Engineer: The target is an ASCH domain-containing protein from Desulfobotulus: MNEDRTIILDRFLKSIDTLYNNIRFWLSPYGLSILQEEIEIAEEASGTYKANKFIIQDDKNETIASIIPVGAWVIAANGRVDLIGKLDKVIIVNLEKDGLLQSPSVKAGDYQDTATKQFYKGIKQAGWYWIEDKRRGKAHLLDKELFFELLSEVSDYEF

The starting design is an 89-residue minibinder: MKKLNLKLVSSSAKKTPDSLIKSATLEDKKGNKFEAEIEFPKSFPDNVSFDIFIEDNELHVDLIEDGDEIGAAVVPEELLQKAYEKAKQ

The predicted pose of the binder on its target:
């Protein structure tokens, strides 16, 4: 049990490093400052651990947006970070291929039945996803184009 | 599609080492009742609350932490229909 929790935490932290490397590469043509700042996260399952938030600053060292790790132990996902700007916040989660499954069930007297349902539709590869609508199960793989659309949505910075 | 006309009369949650289970009892106006539940496959932070409601003949469970919806799940209509028909027998 402790080994499984350590493996889950390690995978989350490594997936964050991958996310940050991709975003740093995508931002490189724009001459923005990028800082990483260590924060402490506490989760019941993993205890207290350190992770970095990723801070995007303009040429005056004012924050445009930040990516903040939230946790490795979230519903329906393998981890969560939030992209936060002055105007809004969006939730970005790590998913494996096909995503995670939920198991709704019913019982009436001796009758019982169980179904299997994906939390998110059409998850064809592992990666980081923007969650558009959790009730409809709409999630989109985070690529360069989507990242800049979301960054513009949460901030007042023009690229 | 047939409207089920069910109400939520009670709910509870159970946390195990590796899962969270939200359960609900549903009842029609005649007192026919049955249970529905959803198992979430990993433990969540202690401060998760639930918003549970019936909409479009489905039982919806939203998980909320500090005002953020961190997950959403559903017991689909076909399961509710089957259990309801059994409960009326």
């Amino acid at each position: 049990m402790n080994e499984d929790r350590t493996i889950i935490l390690d995978r989350f932290l490594k997936s964050i490093d991958t996310l940050y490397n991709n975003i740093r590469f995508w931002l490189s043509p724009y001459g923005l400052s990028i800082l990483q700042e260590e924060i402490e996260i506490a989760e019941e399952a993993s205890g207290t651990y350190k992770a970095n938030k990723f801070i995007i600053q303009d040429d005056k060292n004012e924050t445009i947006a930040s990516i903040i790790p939230v946790g490795a132990w979230v519903i329906a996902a393998n981890g969560r970070v939030d992209l936060i700007g002055k105007l809004d916040k969006v939730i970005i989660v790590n998913l494996e291929k096909d995503g995670l499954l939920q198991s709704p069930s019913v019982k009436a007297g001796d009758y019982q039945d169980t179904a299997t349902k994906q939390f998110y539709k059409g998850i064809k590869q592992a990666g980081w996803y923007w969650i558009e609508d959790k009730r409809r199960g709409k999630a989109h793989l985070l690529d360069k184009e989507l990242f800049f659309e979301l960054l513009s949505e949460v901030s007042d910075y023009e690229f | 599609m047939k409207k089920l006309n069910l109400k939520l009369v009670s709910s509870s949650a159970k946390k195990t080492p590796d899962s969270l289970i939200k359960s609900a009892t549903l009842e029609d106006k005649k007192g026919n009742k049955f249970e529905a539940e959803i198992e979430f496959p990993k433990s969540f932070p202690d401060n998760v609350s639930f918003d549970i409601f019936i909409e479009d003949n489905e039982l919806h469970v939203d998980l909320i932490e500090d005002g953020d919806e961190i997950g959403a799940a559903v017991v689909p209509e076909e399961l509710l229909q089957k259990a309801y028909e059994k409960a009326k027998q």

Where do they meet?

Analyst: The structures are modeled, and every effect on binding is a prediction rather than a measurement. The binder's third strand pairs with a target strand through backbone hydrogen bonds to Ser105 and Lys107, while its helix covers target Pro104, Val106 and Tyr111. Binder Phe40, Phe44 and Leu63 gather around target Ile75, and acidic binder side chains form salt bridges with target Arg80, Lys89 and Arg135. This design is our initial baseline.

Engineer: Take binder lysine 86 to phenylalanine. The lysine lies in the helix, against target Tyr111. What is the predicted effect on binding?

Analyst: Negative, and strongly so. The ring touches target Ala108 as well as Tyr111, but binder Val74 loses contact with target Lys117. These small changes do not readily explain so large a drop.

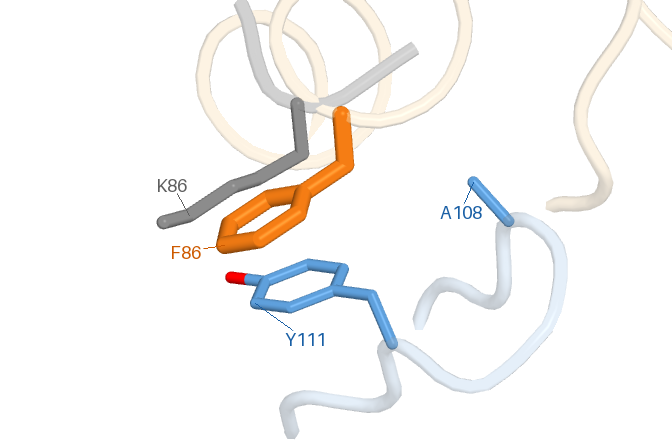
Binder lysine 86 to phenylalanine beside target Ala108 and Tyr111, with the old side chain gray, the new one orange and target residues blue. Each close-up shows one of several predicted models, with close polar atoms joined by dashes; the description keeps to bonds found in a majority of the models.

Engineer: One mutant changes binder lysine 15, phenylalanine 34 and glutamate 37 to histidine, and isoleucine 70 to glutamine. The first three meet target Glu44, Ala108 and Ser105, respectively; the isoleucine grazes target Ile75, Arg80 and Lys134. My colleague expects poorer binding. Do you?

Analyst: Yes, far poorer binding is predicted. The mutant has no reliable placement on the target, and no single substitution can be blamed.

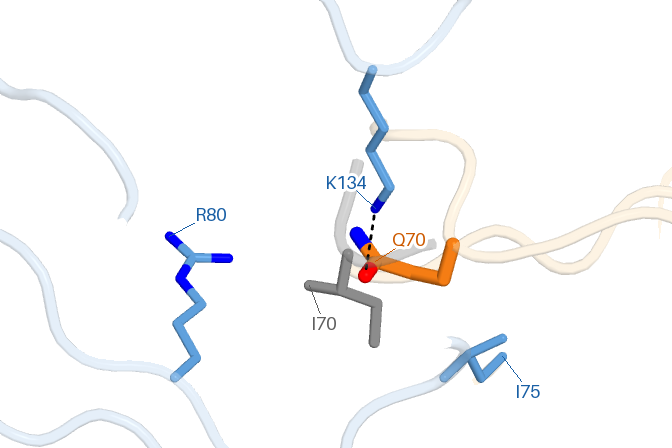
Binder isoleucine 70 to glutamine, with target Ile75, Arg80 and Lys134.

Engineer: Binder Glu37 pairs its backbone with target Ser105. Might glutamate 37 to leucine be expected to weaken binding?

Analyst: No; predicted binding is similar, so the baseline stays. Leucine keeps the pairing and rests against target Ser105, while binder Lys15 loses its salt bridge to target Glu44. Gain and loss may cancel.

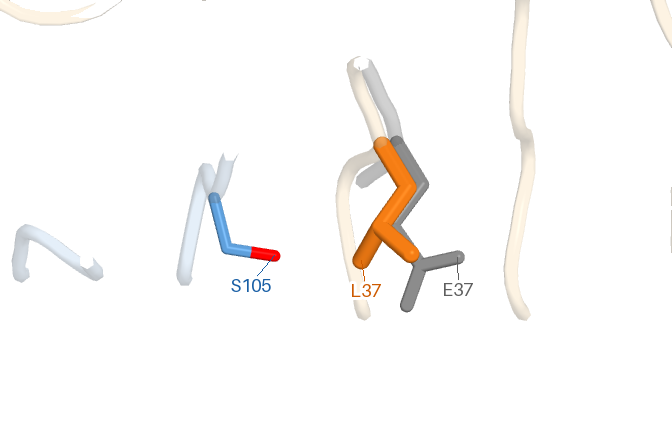
Binder glutamate 37 to leucine, with target Ser105.

Engineer: Binder Ile70, in the sixth strand, only brushes target Ile75, Arg80 and Lys134. Does isoleucine 70 to aspartate reduce affinity?

Analyst: Yes, predicted affinity falls sharply, and no convincing complex forms. Despite the positive charges nearby, aspartate may be costly to bury here, and it also suits strands less well than isoleucine.

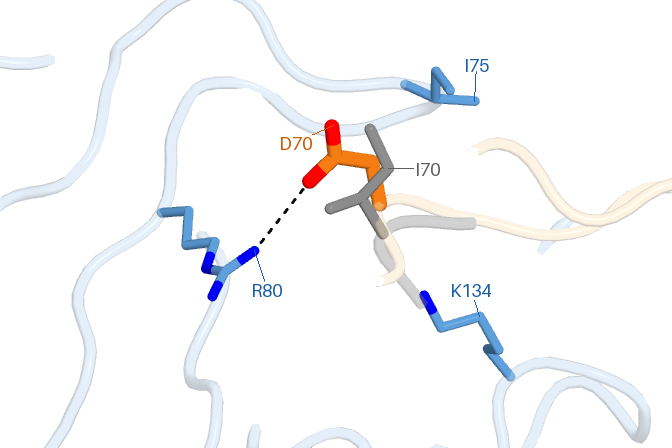
Binder isoleucine 70 to aspartate, with target Ile75, Arg80 and Lys134.

Engineer: Ala83 in the binder's helix sits against target Val106. Assess whether alanine 83 to glutamate damages binding.

Analyst: It does; modeled binding suffers greatly, leaving the binder's position uncertain. A long, charged side chain probably fits badly where a methyl group meets a nonpolar surface.

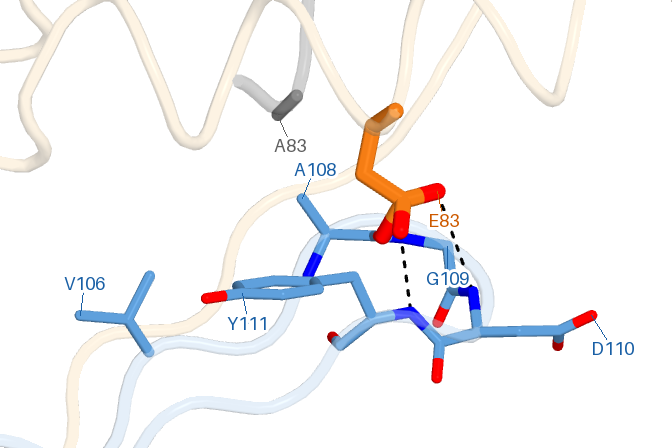
Binder alanine 83 to glutamate, with target Val106, Ala108 and Tyr111.

Engineer: Combine binder proline 41 to glutamate, alanine 73 to valine, leucine 79 to phenylalanine and leucine 80 to aspartate. Leu79 lies across target Pro104, Ser105, Val106 and Asp113; the others skim target Leu101, Gln102, Phe119 and Val106 between them. What is the predicted effect?

Analyst: Very negative, with no dependable bound arrangement. Enlarging the well-packed binder Leu79 or placing a charge beside it could disturb the helix face, but the effects cannot be separated.

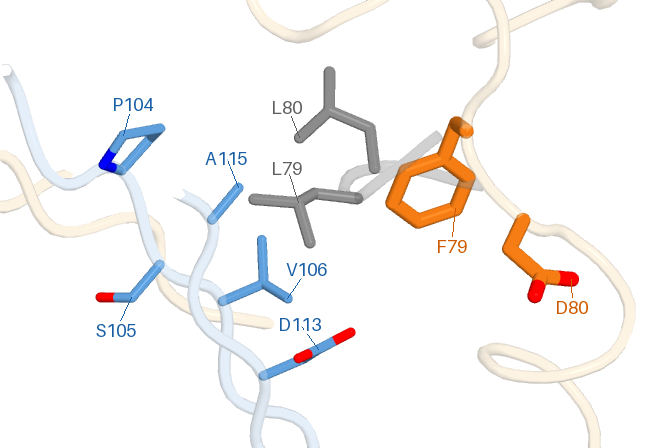
Binder leucine 79 to phenylalanine and leucine 80 to aspartate, overlaid on the earlier design's pose, with target Pro104, Val106 and Asp113.

Engineer: Consider binder leucine 63 to methionine, alanine 72 to phenylalanine, leucine 79 to lysine and lysine 86 to serine. In order, the originals contact target Ile75, Lys134 and Arg135, the patch around Val106, and Tyr111. Is my colleague justified in expecting weaker binding?

Analyst: Yes, it is predicted to be much weaker, and the new contacts cannot be trusted. Several packing sites change together; putting a charge in place of binder Leu79 is one plausible cause.

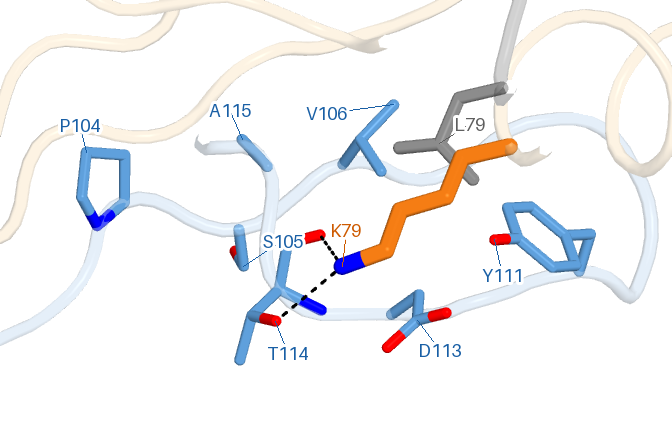
Binder leucine 79 to lysine, with target Pro104, Val106, Tyr111 and Asp113.

Engineer: Binder Ile38, in the pairing strand, rests on target Pro104. Might the isoleucine 38 to phenylalanine mutant bind more poorly?

Analyst: Yes, far poorer binding is expected. The ring still reaches target Pro104, but binder Pro76 and Leu79 both lose that proline, and Pro76 meets target Ala115 instead. The extra bulk seems to displace its neighbors from a shared contact.

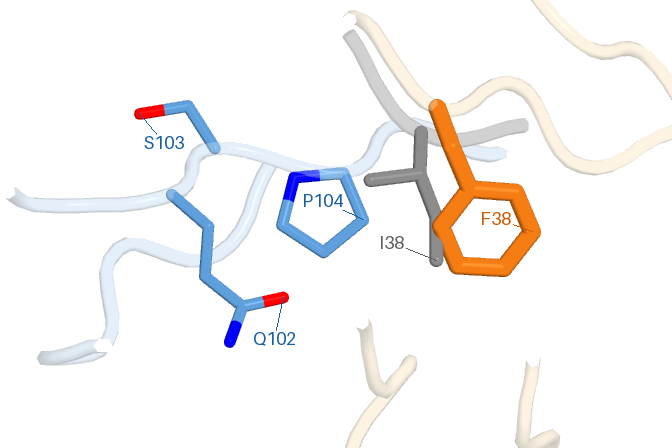
Binder isoleucine 38 to phenylalanine, with target Gln102, Ser103 and Pro104.

Engineer: Next along that strand, binder Glu39 has only marginal contact with target Gln102 and Ser103. Does glutamate 39 to lysine reduce affinity?

Analyst: No, predicted affinity is about the same, and the baseline stands. A backbone hydrogen bond to target Ser103 appears. Such bonds need no particular charge, which may explain why the reversal is tolerated.

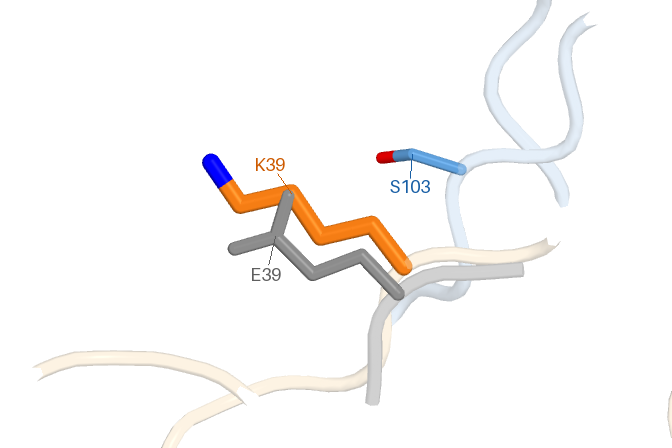
Binder glutamate 39 to lysine, with target Ser103.

Engineer: Take binder glutamate 39 to aspartate, phenylalanine 40 to isoleucine, phenylalanine 53 to tryptophan and lysine 86 to arginine. Glu39 lies near target Ser103, Phe40 against target Ile75 and Phe119, Phe53 against target Arg135, and Lys86 against target Tyr111. Assess whether this damages binding.

Analyst: It does; predicted binding suffers badly, and no clear docking emerges. Losing the binder's Phe40 ring might loosen the hydrophobic packing, though nothing isolates that change.

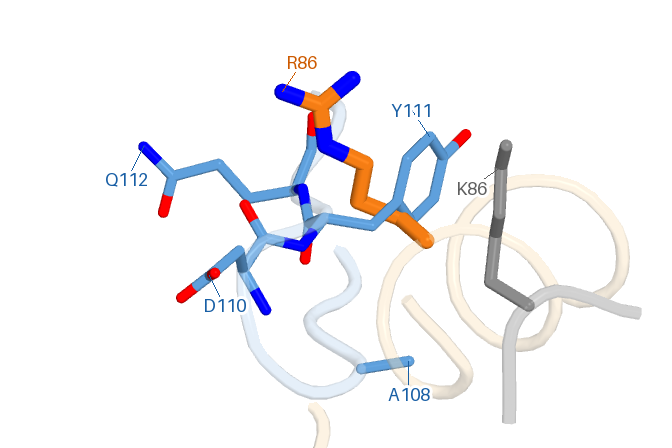
Binder lysine 86 to arginine, overlaid on the earlier design's pose, with target Ala108, Asp110 and Tyr111.

Engineer: Now binder proline 41 to alanine, lysine 42 to methionine, glutamate 69 to glutamine and alanine 83 to leucine. The proline grazes target Leu101; the others contact target Trp73, Lys134 and Val106, respectively. Briefly, what is the predicted effect?

Analyst: Strongly negative, with the complex too uncertain to read. As with glutamate earlier, a larger residue at binder position 83 may crowd the helix contact, but the other substitutions could contribute.

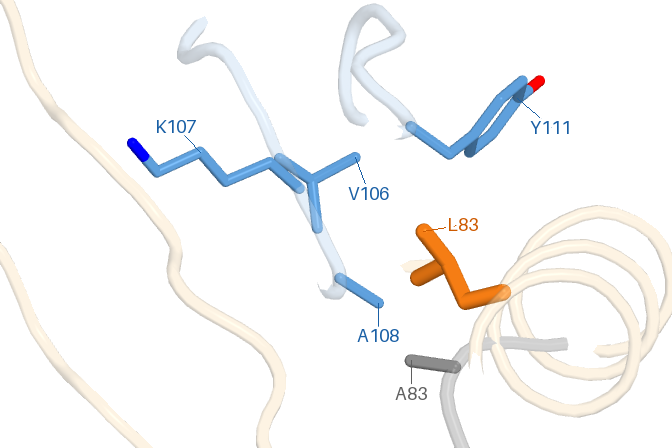
Binder alanine 83 to leucine, with target Val106, Ala108 and Tyr111.

Engineer: Binder Val74, in the sixth strand, hydrogen-bonds through its backbone to target Gln102 and leans on target Lys117. My colleague thinks valine 74 to isoleucine weakens binding. Is that so?

Analyst: No, computed binding is comparable, and the baseline is unchanged. Both contacts fade, while binder Pro45 picks up the target's own Val74. The lost contacts may be dispensable or compensated.

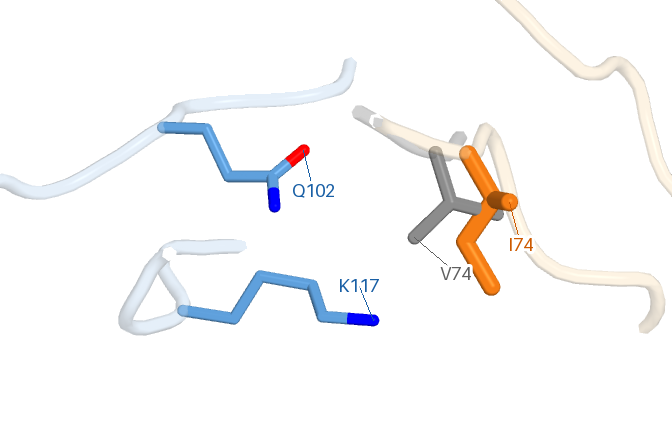
Binder valine 74 to isoleucine, with target Gln102 and Lys117.

Engineer: Another mutant has binder glutamate 35 to lysine, isoleucine 38 to phenylalanine, phenylalanine 53 to valine and valine 75 to threonine. Glu35 pairs with target Lys107, Phe53 touches target Arg135, and the other two share target Pro104. Might it bind more poorly?

Analyst: Yes, poorer binding is expected. Binder Val53 still reaches target Arg135, but the pairing with target Lys107 goes, as do some contacts with target Lys134. Binder Phe38 moves to target Val106, while binder Thr75 and Leu79 slip from target Pro104. Disrupted packing around that proline is again a plausible contributor.

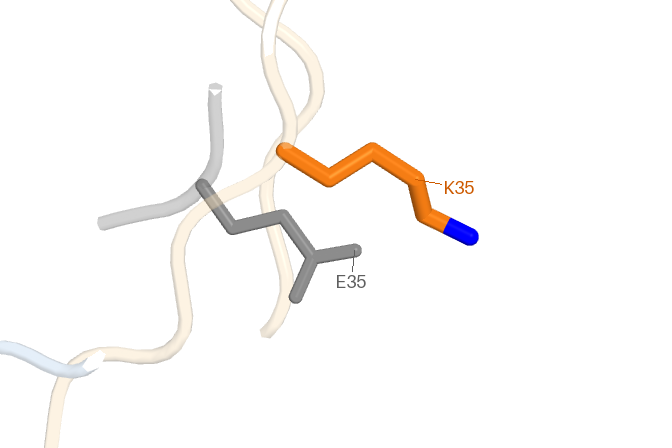
Binder glutamate 35 to lysine, with the old binder overlaid on the new pose and no target residue near enough to draw.

Engineer: Consider binder phenylalanine 34 to tyrosine, glutamates 35 and 37 to leucine, and aspartate 62 to tryptophan. Phe34 touches target Ala108, the glutamates pair with target Lys107 and Ser105, and Asp62 forms a salt bridge with target Arg135. Does this reduce affinity?

Analyst: Yes, it reduces predicted affinity. The strand contacts survive, and binder Leu79 gains target Thr114. However, tryptophan replaces the salt bridge with packing, and binder Lys15 loses target Glu44. Since Leu37 alone is tolerated, the missing charge pair at target Arg135 is a reasonable suspect.

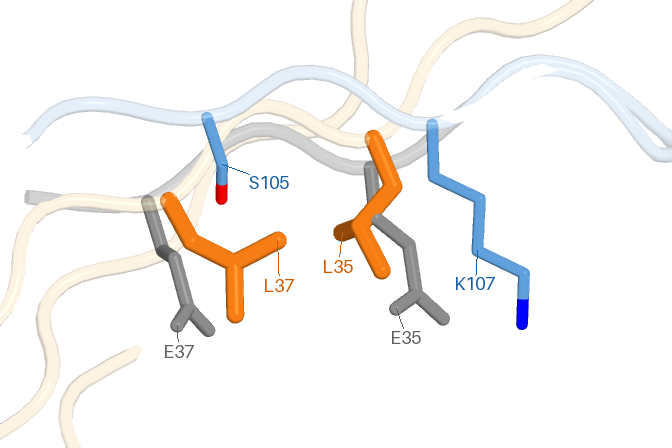
Binder glutamates 35 and 37 to leucine, with target Ser105 and Lys107.

Engineer: Take binder lysine 2 to glutamate, phenylalanine 44 to glycine, proline 45 to valine and glutamate 69 to leucine. Lys2 has no lasting target contact. In a loop, Phe44 touches target Ile75 and Pro45 brushes target Trp73, while Glu69 packs against and hydrogen-bonds to target Lys134. Assess whether this damages binding.

Analyst: It doesn't; predicted binding improves, and all four substitutions enter the baseline. Binder Val45 covers target Trp73, Val74 and Ile75, and binder Asp46 bonds to the backbone of target Glu44. Binder Leu69 keeps the backbone bond and packing with target Lys134, though binder Ala72 loses that lysine; Glu2 stays uninvolved. Gly44 makes little contact itself but may let the binder's loop settle closer. No one substitution can take the credit.

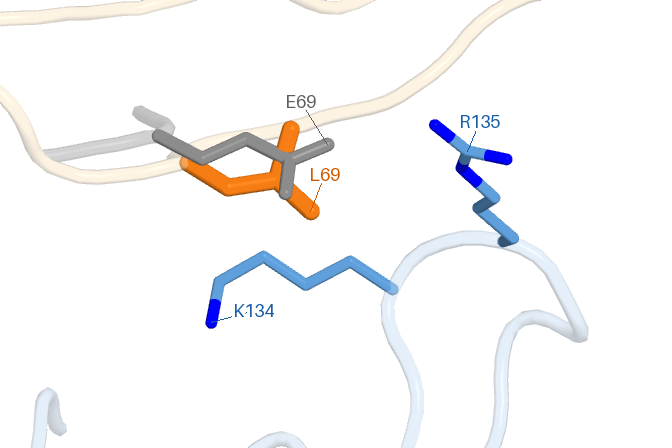
Binder glutamate 69 to leucine, with target Lys134 and Arg135.

Engineer: In that same loop, binder Lys42 lies against target Trp73. What is the predicted effect of lysine 42 to isoleucine?

Analyst: Negative, by a wide margin, so lysine stays. Isoleucine contacts target Ile75 instead, binder Lys15 loses its salt bridge to target Glu44, and binder Glu39 loses the backbone bond it makes to target Ser103 in this baseline. A branched residue may reshape the loop and strain the adjoining strand.

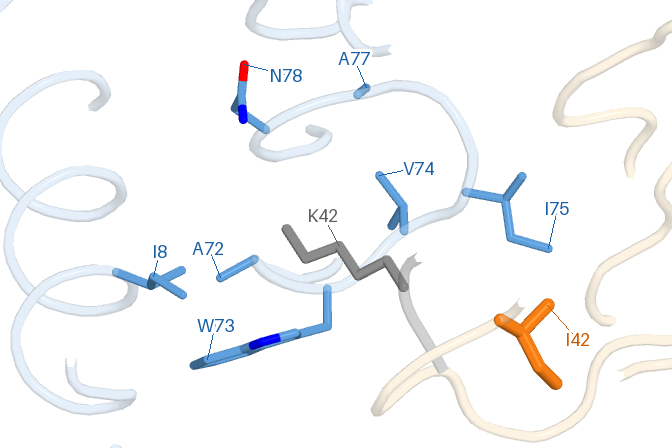
Binder lysine 42 to isoleucine, with target Trp73, Val74, Ile75 and Ala77.

Engineer: Binder Glu37 still pairs with target Ser105. My colleague thinks the glutamate 37 to serine mutant binds more poorly than the baseline. Is that true?

Analyst: No, it is predicted to bind more strongly and becomes the baseline. Serine keeps the pairing and adds a side-chain hydrogen bond to target Ser105, while binder Pro41 settles onto target Leu101. Leucine brings no gain here in the earlier design, which suggests that the short hydroxyl matters more than simply removing the charge.

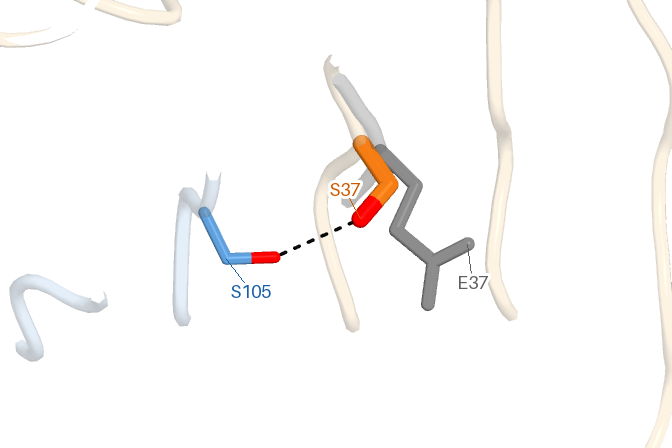
Binder glutamate 37 to serine, with target Ser105.

Engineer: In this baseline, binder Glu65 on the fifth strand forms a salt bridge with target Arg80. Does glutamate 65 to glutamine reduce affinity?

Analyst: No, it raises predicted affinity and is kept. Glutamine hydrogen-bonds to the backbone of target Trp73 and Ile75, and binder Ile70 now packs against target Arg80 and Ile91. An amide can donate as well as accept hydrogen bonds, which probably suits this target loop better than a carboxylate does.

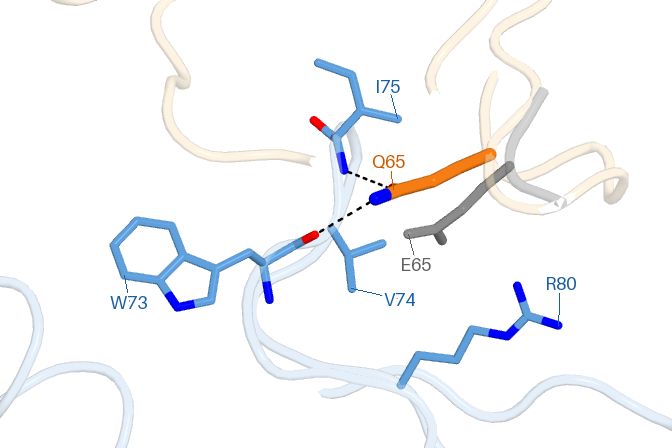
Binder glutamate 65 to glutamine, with target Trp73, Val74, Ile75 and Arg80.

Engineer: Which design is best overall?

Analyst: The one carrying lysine 2 to glutamate, glutamate 37 to serine, phenylalanine 44 to glycine, proline 45 to valine, glutamate 65 to glutamine and glutamate 69 to leucine. It is predicted to bind far better than the start, with a confidently modeled interface: MEKLNLKLVSSSAKKTPDSLIKSATLEDKKGNKFEASIEFPKSGVDNVSFDIFIEDNELHVDLIQDGDLIGAAVVPEELLQKAYEKAKQ

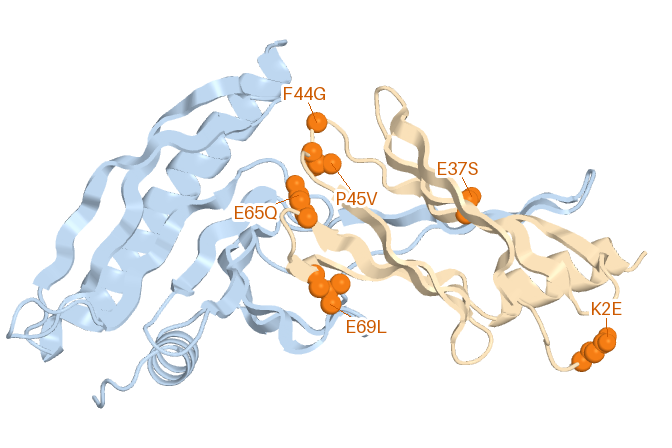
The whole final complex, with the target pale blue, the binder pale orange and side chains that differ from the start as orange spheres.

Engineer: What does this target want from a binder?

Analyst: The predictions favor a strand pairing binder positions 35, 37 and 39 with target Lys107, Ser105 and Ser103, with a small hydroxyl side chain at 37. Beside it, they favor closely fitted nonpolar residues, binder Ile38, Val75, Pro76, Leu79 and Ala83, over target Pro104 and Val106, with binder Lys86 against target Tyr111.

Around target Ile75, the favored design combines packing from binder Val45, Leu63 and Ile70 with hydrogen bonds from binder Lys42 and Gln65 to the target backbone. It also keeps binder Phe40 on target Phe119, binder Asp62 opposite target Arg135, and binder Asp68 opposite target Arg80 and Lys89.

On the binder, the predictions argue against acids at 70 and 83, phenylalanine at 38 or 86, and isoleucine at 42. Replacing Phe40, Asp62 or Leu79 also looks risky, though that evidence comes only from combined substitutions.